Reading the interface of a nanobody and an oxidoreductase

The starting design is a 121-residue nanobody modelled against a PPOX class F420-dependent oxidoreductase from Pseudomonadota. Every structure and effect on binding here is a model's plausible guess, and none has been measured.

Target sequence: MPEQVTWPFDPATARYVSLATYRRNGQEVRTPVWLAKFDGNYYLFSEGKAGKVKRIRANGRARLAACDLKGRIRSGWLEAQGRIVEEAELIEKVYAALRQKYRWQMKIGDFFSKISRRYHKRAIIELQVIGVA

Starting nanobody: QVQLQESGGGLVQPGGSLRLSCAASGRIGSNYGRSWFRQAPGKEREFVATAHWTTGAAFYADSVQGRFTVSRDNAKNTVYLQMNSLKPEDTAVYYCAILEILDGQPFVMYWGQGTQVTVSS

Predicted structure:
């Protein structure tokens, strides 16, 4: 990891991050996400049938930039490679990291997900930063 | 846009009760949560309670569980916070908030102006 290279933003501390993922035809789709750092990589959760999950399963290509609540881009981009996390132990540690960063927001999110019966259908995306875009 | 106005704050003795109201101007969609937050002097704003708009199910911060009750009147676009067994550490400006849930992730869409609650002997 080129941590000595100046990154356009710090994904560990940015409150909201725009995740760019790519369709098979190369079309970019941007969505604002929560992101937490664990063990050198970055993680988010999403509904398992969400488009971003399907796209990461298909090609894994991703880009990251800091954004505001409305998704407006506030930084340059990082290039990343994504995969869906299947390891139960890692998922547990990822949730711990997300709860530490997002505290009450995570608790509320979990509450609403359980009411809608979508909590157990979440997917965890792992993002490995591979460079500056 | 939606505007939120809180009322019902004031000075109360420890052990006392207050009921806060938050009226919204405009219609709020069914995918929005109705929430209460508070901010004590010199501290960050913290979550207090939220109610699911469709089911009425409520979720509370640990510090207020069993003492506070959130409720709503959908016809009046109003959410309430009944505060019982008040303690000095409940002293804060209380804010009504509307949350939008996006992909399981709550974002605050609208804040109220706040109402002061002071618990002092």
């Amino acid at each position: 990891m080129p941590e000595q290279v100046t990154w356009p933003f710090d994904p560990a501390t940015a409150r909201y991050v725009s995740l760019a993922t790519y369709r098979r035809n190369g079309q970019e789709v941007r969505t604002p996400v929560w992101l937490a750092k664990f063990d050198g990589n970055y993680y988010l959760f999403s509904e398992g049938k969400a488009g971003k999950v399907k796209r990461i399963r298909a090609n894994g290509r991703a880009r990251l930039a800091a954004c505001d609540l409305k998704g407006r881009i506030r930084s340059g981009w990082l290039e990343a490679q994504g995969r869906i996390v299947e390891e139960a132990e890692l998922i547990e540690k990822v949730y711990a990291a997300l709860r530490q960063k997002y505290r009450w927001q995570m608790k509320i999110g979990d509450f609403f997900s359980k009411i809608s019966r979508r909590y157990h259908k979440r997917a965890i995306i792992e993002l490995q930063v591979i460079g500056v875009a | 846009q939606v505007q939120l106005q809180e009322s019902g704050g004031g000075l109360v003795q420890p052990g006392g009760s207050l009921r806060l109201s938050c009226a919204a101007s405009g219609r709020i969609g069914s995918n929005y949560g109705r929430s209460w937050f508070r901010q004590a002097p010199g501290k960050e704003r913290e979550f207090v309670a939220t109610a699911h708009w469709t089911t009425g199910a409520a979720f509370y911060a640990d510090s207020v569980q069993g003492r506070f009750t959130v409720s709503r009147d959908n016809a009046k676009n109003t959410v309430y916070l009944q505060m019982n067994s008040l303690k000095p550490e409940d002293t804060a400006v209380y804010y009504c908030a509307i949350l939008e849930i996006l992909d399981g992730q709550p974002f605050v869409m609208y804040w109220g102006q706040g109402t002061q609650v002071t618990v002092s002997s």

Numbering runs sequentially along each chain, with no antibody scheme. The binder's framework residues F37 and F47 meet target W104, while CDR2 lies along the target helix bearing I108, F111 and F112. CDR3 reaches from that helix to target W34 and K52. Each step changes the binder and is compared with the parent, the best design so far.

What follows from L to I at position 102 and M to G at position 109, CDR3 sites with no lasting target contact? Computed binding holds about level. The new residues only graze the target, I102 at P32 and G109 at L69, so little seems gained or lost.

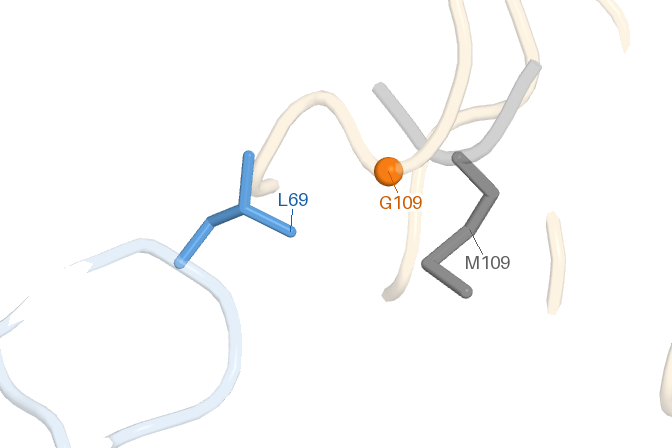
M to G at position 109 near target L69, with the old side chain gray, the new one orange and target residues blue. These views use one predicted model apiece and draw its polar contacts as dashes; the text counts only contacts that most of the models share.

What if L to I at position 102 comes with R to M at position 34, in CDR1? Neither old residue holds the target steadily. The predicted effect is neutral. The replacements also stay clear, and although binder A57 now meets target F111, no benefit shows.

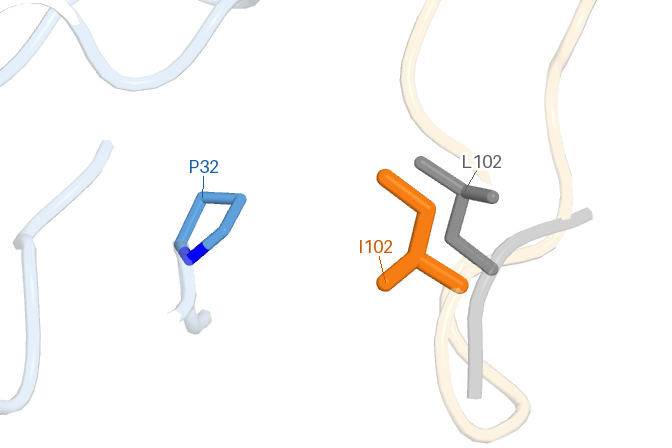
L to I at position 102, with target P32.

How does CDR3 take P to E at position 106 and F to W at position 107? The proline lies against target W34, Q105, I108 and G109, its backbone hydrogen-bonded to that Q105; the phenylalanine meets target Y16, W34 and L69. Computed binding goes down. E106 moves to target P32, W107 swings toward the helix, and binder D103 loses its hydrogen bonds to target S46 and E47. Losing proline's rigidity while adding bulk may displace the loop.

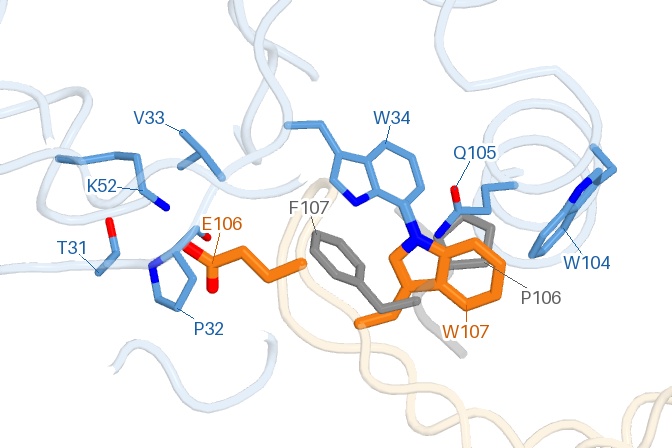
P to E at position 106 and F to W at position 107, the old binder overlaid on the new pose, with target P32, W34, W104 and Q105.

What comes of T to M at position 50, in CDR2, and G to H at position 104, in CDR3? The threonine touches target I108, and the glycine skims target F45, G109, S113 and R122. Computed binding hardly moves. M50 adds target F112, and H104 hydrogen-bonds to target E47 and R122. These gains may be offset as binder H52 leaves target I115 and binder L99 leaves target I108.

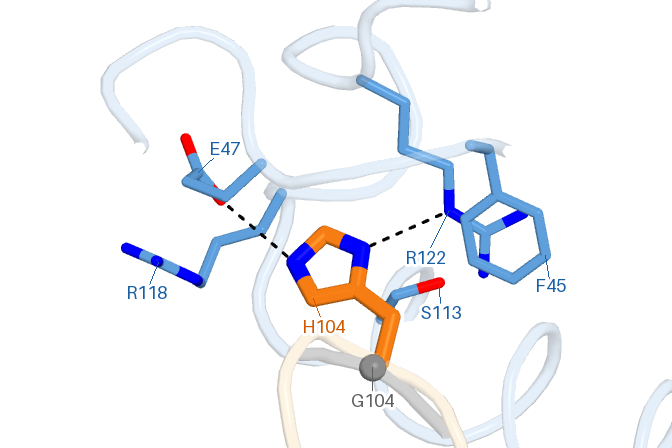
G to H at position 104, with target F45, E47, S113, R118 and R122.

What about T to K at position 50 and A to Y at position 58? These CDR2 residues respectively touch target I108 and brush target F111. The predicted effect is strongly negative. The binder can no longer be placed reliably, leaving no contacts to interpret. A charge against a hydrophobic helix is a plausible cause, though the tyrosine could also matter.

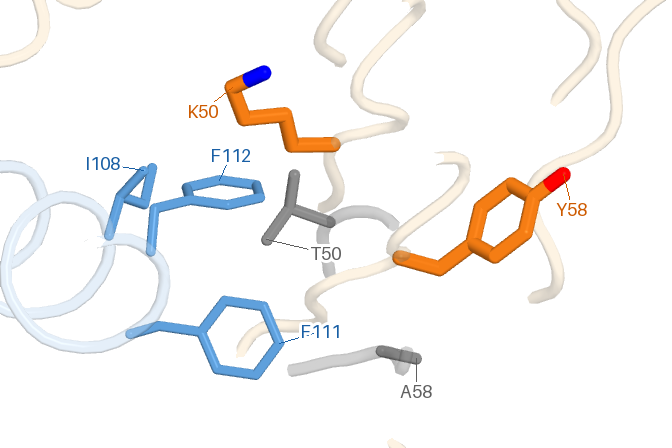
T to K at position 50 and A to Y at position 58, with target I108, F111 and F112.

How does the design respond to L to Y at position 99 and G to K at position 104? The CDR3 leucine rests on target I108, and the glycine lies loosely near target F45 and R122. Computed binding goes down. Y99 adds target F112, but K104 only brushes target F45, and binder D103 loses its hydrogen bond to the target's E47 backbone. Either larger side chain may nudge the loop out of place.

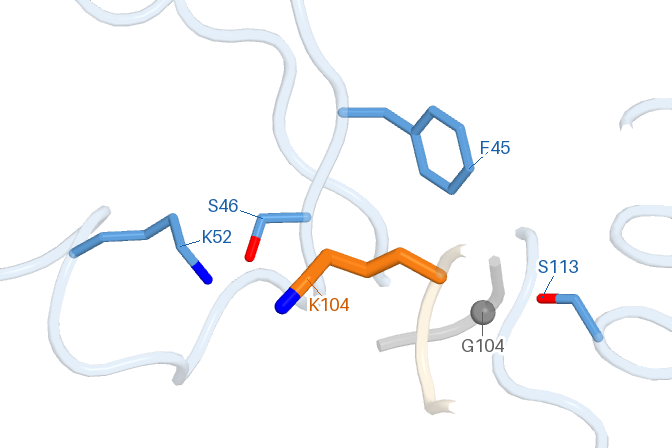
G to K at position 104, with target F45, S46, K52 and S113.

What happens with F to Y at position 59 and F to I at position 107? The first ring, in CDR2, covers target K107, I108 and F111; the second meets target Y16, W34 and L69. The predicted effect is negligible. Y59 gives up I108, I107 keeps only L69, and binder Q105 loses its hydrogen bond to target F45. The contacts do not explain why these losses are tolerated.

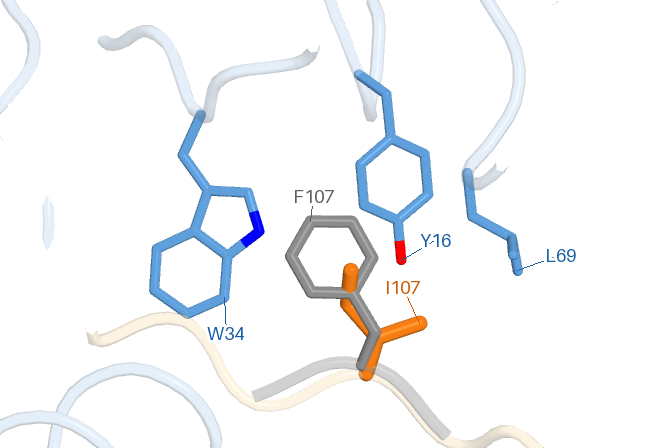
F to I at position 107, with target Y16, W34 and L69.

Where do D to Y at position 103 and F to W at position 107 lead? The CDR3 aspartate hydrogen-bonds to target S46 and the E47 backbone and forms a salt bridge with target K52; the phenylalanine sits by target Y16, W34 and L69. Computed binding goes down. W107 keeps those partners, but Y103 shifts to target T31 and P32, and binder P106 loses its backbone hydrogen bond. The missing carboxylate is a likely cause, though the changes are not separated.

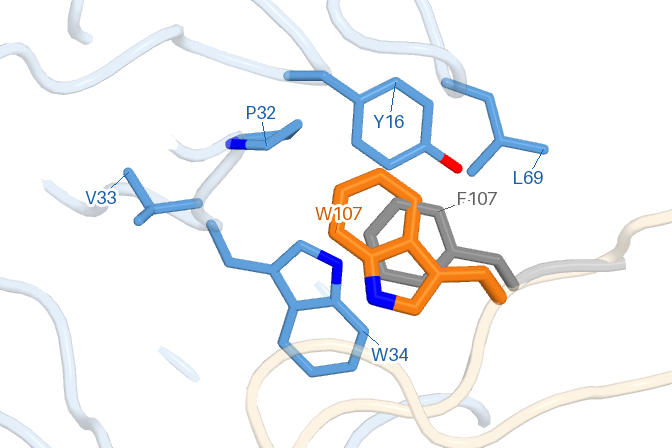
F to W at position 107, with target Y16, P32, V33, W34 and L69.

What results from T to N at position 50 and L to D at position 99, both neighbors of target I108? The predicted effect is negative. N50 moves to target F112, and D99 finds no stable partner. Polar replacements probably make poor cover for the target's isoleucine.

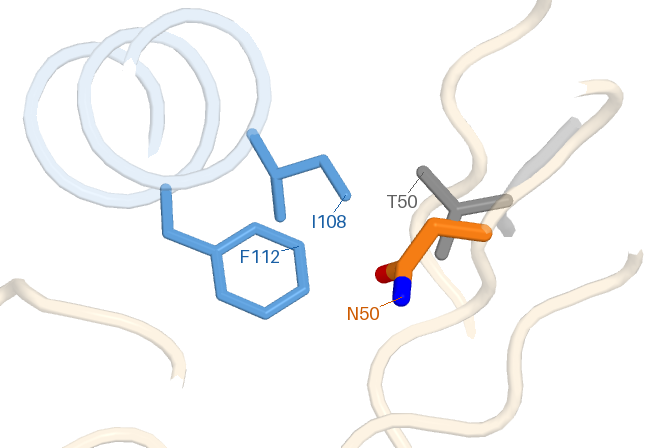
T to N at position 50, with target I108 and F112.

How do F to W at position 59 and D to E at position 103 fare? The ring covers target K107, I108 and F111, and the acid links target S46, E47 and K52. Computed binding goes down. W59 keeps the same partners, and E103 keeps the salt bridge and the S46 bond but loses the bond to E47's backbone. Reach may matter here as well as charge, although the larger ring could contribute.

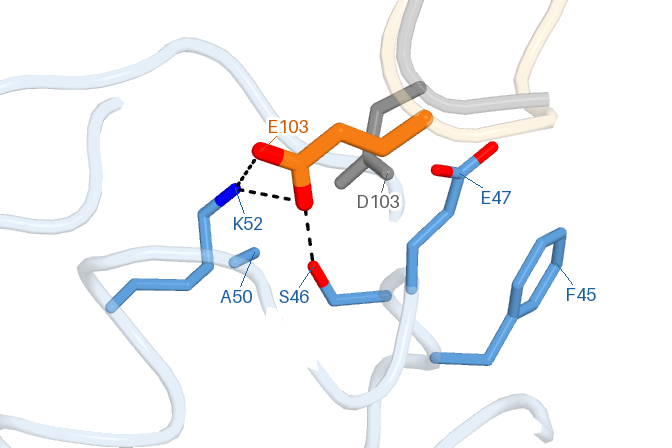
D to E at position 103, with target F45, S46, E47, A50 and K52.

What do G to A at position 33 and M to G at position 109 do? The CDR1 glycine just reaches target F112, and the methionine has no regular partner. Computed binding goes up, and this design becomes the parent, carrying both changes forward. A33 now rests against target F112, binder A57 meets target F111, and G109 stays clear. The added methyl plausibly fills a small gap. An earlier neutral pairing included G109, which points toward the alanine without isolating it.

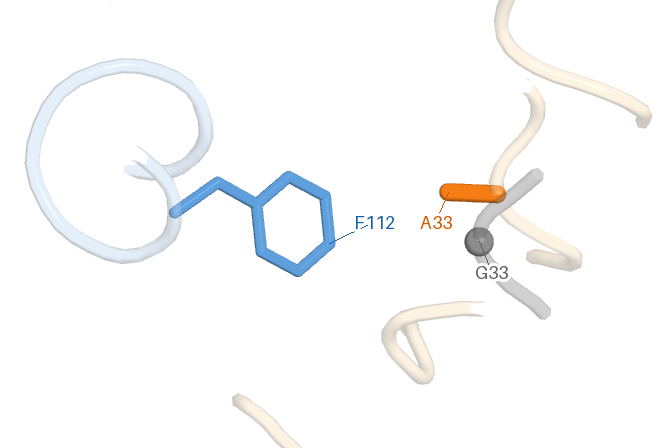
G to A at position 33, with target F112.

On this parent, what follows from D to E at position 103 and G to F at position 104? The aspartate holds target S46, E47 and K52, while the glycine skims target F45, G109, S113 and R122. The predicted effect is negative. Yet E103 retains the polar bonds, and F104 spreads over target G109, F112, S113, S116 and R118. The contacts offer no clear explanation, though strain in the loop is possible.

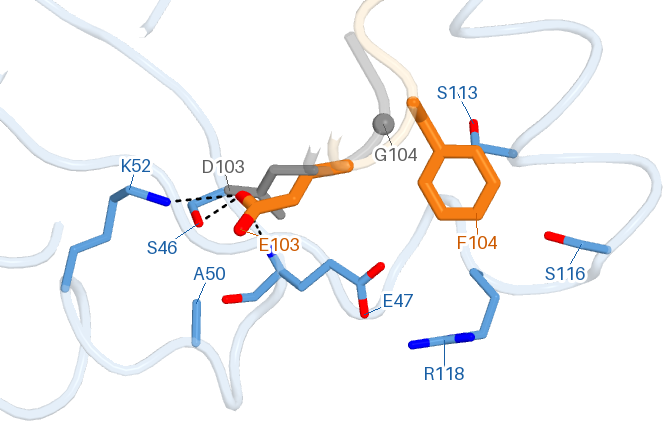
D to E at position 103 and G to F at position 104, with target S46, E47, K52, S113, S116 and R118.

What of H to S at position 52 and Q to M at position 105? The CDR2 histidine touches target F112 and I115, and the CDR3 glutamine hydrogen-bonds to the backbone of target W34 and F45. Computed binding is essentially unchanged. S52 keeps only F112. M105 lacks the hydrogen bonds but nestles among target W34, F45, Y102, Q105 and M106, while binder L102 gains a backbone bond to target W34. The new contacts may balance the lost ones.

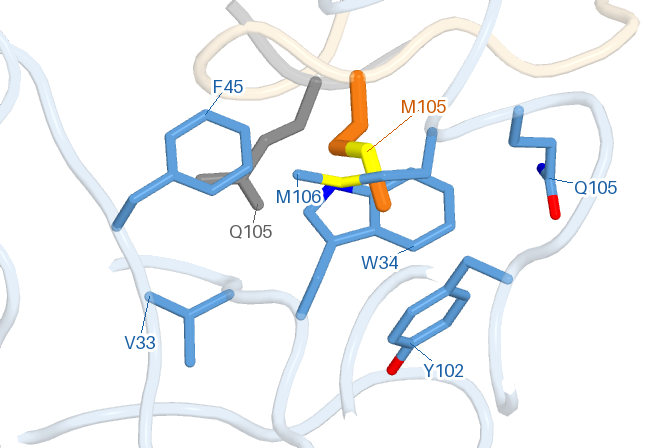
Q to M at position 105, with target V33, W34, F45, Y102, Q105 and M106.

How does the loop handle D to S at position 103 and P to H at position 106? The aspartate bonds to target S46, E47 and K52, and the proline fits between target W34 and the helix. Computed binding goes down sharply. S103 scarcely reaches K52, H106 keeps only W34, and binder F107 leaves target L69. The loop probably loses its polar anchor and its shape together.

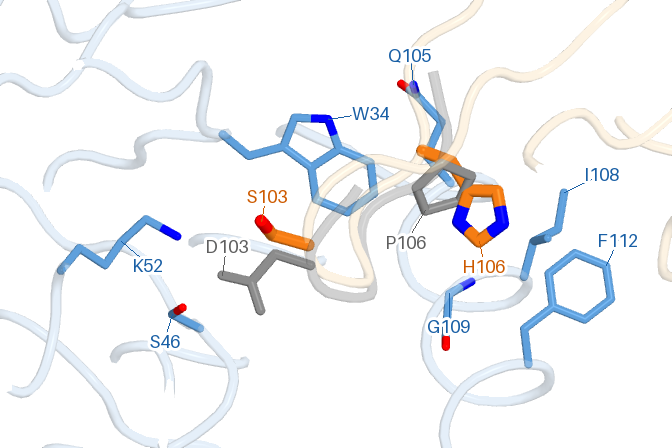
D to S at position 103 and P to H at position 106, with target W34, S46, K52, Q105 and I108.

What happens in CDR2 with T to W at position 50 and A to M at position 51? The threonine meets target I108, and the alanine brushes target F112. The predicted effect is large and negative. W50 touches target I108, F111 and F112, but M51 has no stable partner, and binder F47 and L99 both lose I108. The added bulk may wedge the surfaces apart.

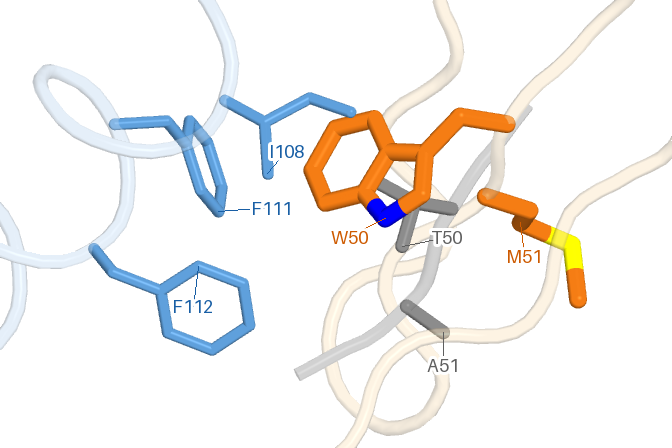
T to W at position 50 and A to M at position 51, with target I108, F111 and F112.

How about T to I at position 50 and F to M at position 59? Both old residues touch target I108, and the ring also covers target K107 and F111. Computed binding goes down. I50 adds target F112 and M59 keeps the ring's partners, so the contacts leave this unexplained. A flexible methionine may cover the helix less well than a flat ring.

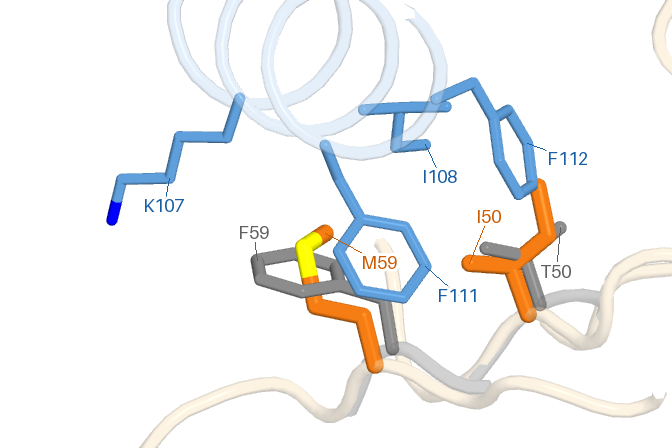
T to I at position 50 and F to M at position 59, with target K107, I108, F111 and F112.

What comes of T to Y at position 50 and H to R at position 52? The threonine lies by target I108, and the histidine by target F112 and I115. The predicted effect is heavily negative. Y50 keeps I108 and R52 keeps F112, but binder A33, A57 and L99 all lose their helix contacts. A rigid ring and a long charged side chain probably crowd this nonpolar face.

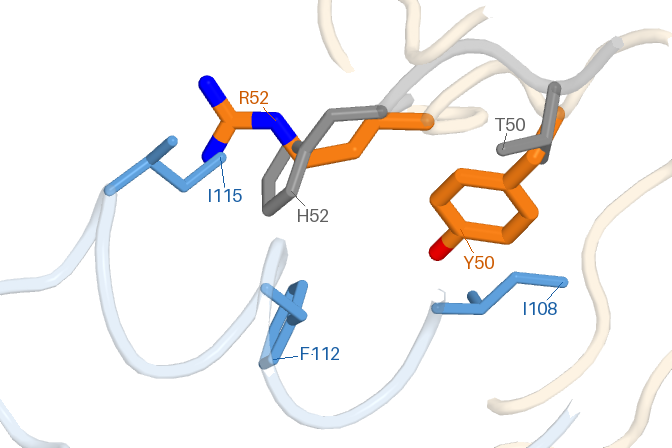
T to Y at position 50 and H to R at position 52, with target I108, F112 and I115.

What do R to M at position 34 and A to T at position 58 bring? The arginine has no lasting target contact, and the alanine brushes target F111. Computed binding goes up, and both changes are kept. M34 stays clear and T58 still only brushes F111. Binder T50 gains target F112, while binder H52 loses target I115 and binder A57 loses target F111. The contacts give no clear cause, so the benefit may be indirect. An earlier pairing with M34 was neutral, but on a different parent.

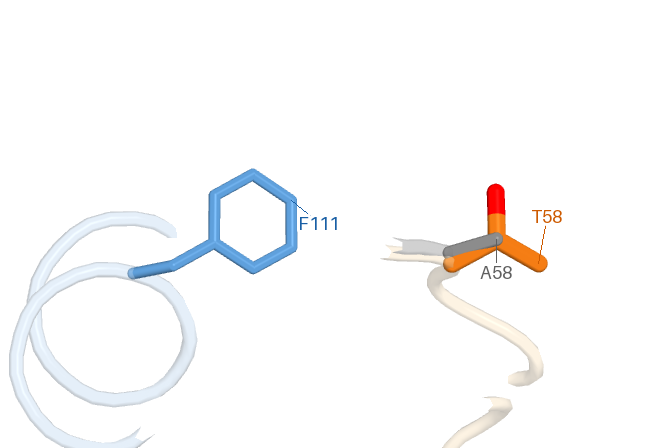
A to T at position 58, with target F111.

This design is the best overall, with computed binding far above the start and a confidently modelled interface. It carries G to A at position 33, R to M at position 34, A to T at position 58 and M to G at position 109.

Final nanobody: QVQLQESGGGLVQPGGSLRLSCAASGRIGSNYAMSWFRQAPGKEREFVATAHWTTGATFYADSVQGRFTVSRDNAKNTVYLQMNSLKPEDTAVYYCAILEILDGQPFVGYWGQGTQVTVSS

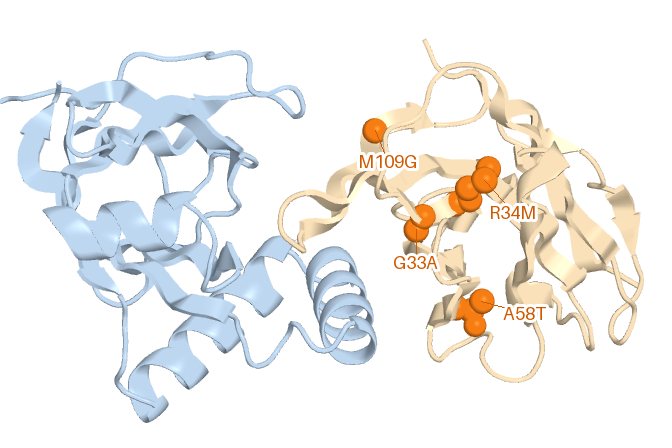
The final complex, with the target pale blue, the binder pale orange and side chains that differ from the start as orange spheres.

The predictions favor close, mostly nonpolar cover for target W104, I108, F111 and F112. The binder supplies it through F37, F47, L99, I101 and V108, an aromatic ring at 59, and compact residues at 33 and 50. In CDR3 they favor aspartate at 103 facing target S46 and K52, and proline at 106 beside target W34, since every pair replacing either lowers computed binding. Binder Q105 and F107 add to the hold around target W34, though methionine and isoleucine, respectively, appear tolerated. Binder E100 also forms a salt bridge with target K70 in the final model.

With every change made in a pair, the cautions are inferences: avoid large rings or lysine at binder position 50, charge against the hydrophobic helix, and tryptophan at binder position 107. Extra contacts alone do not reliably raise computed binding, and the predictions favor modest changes that leave the existing anchors in place.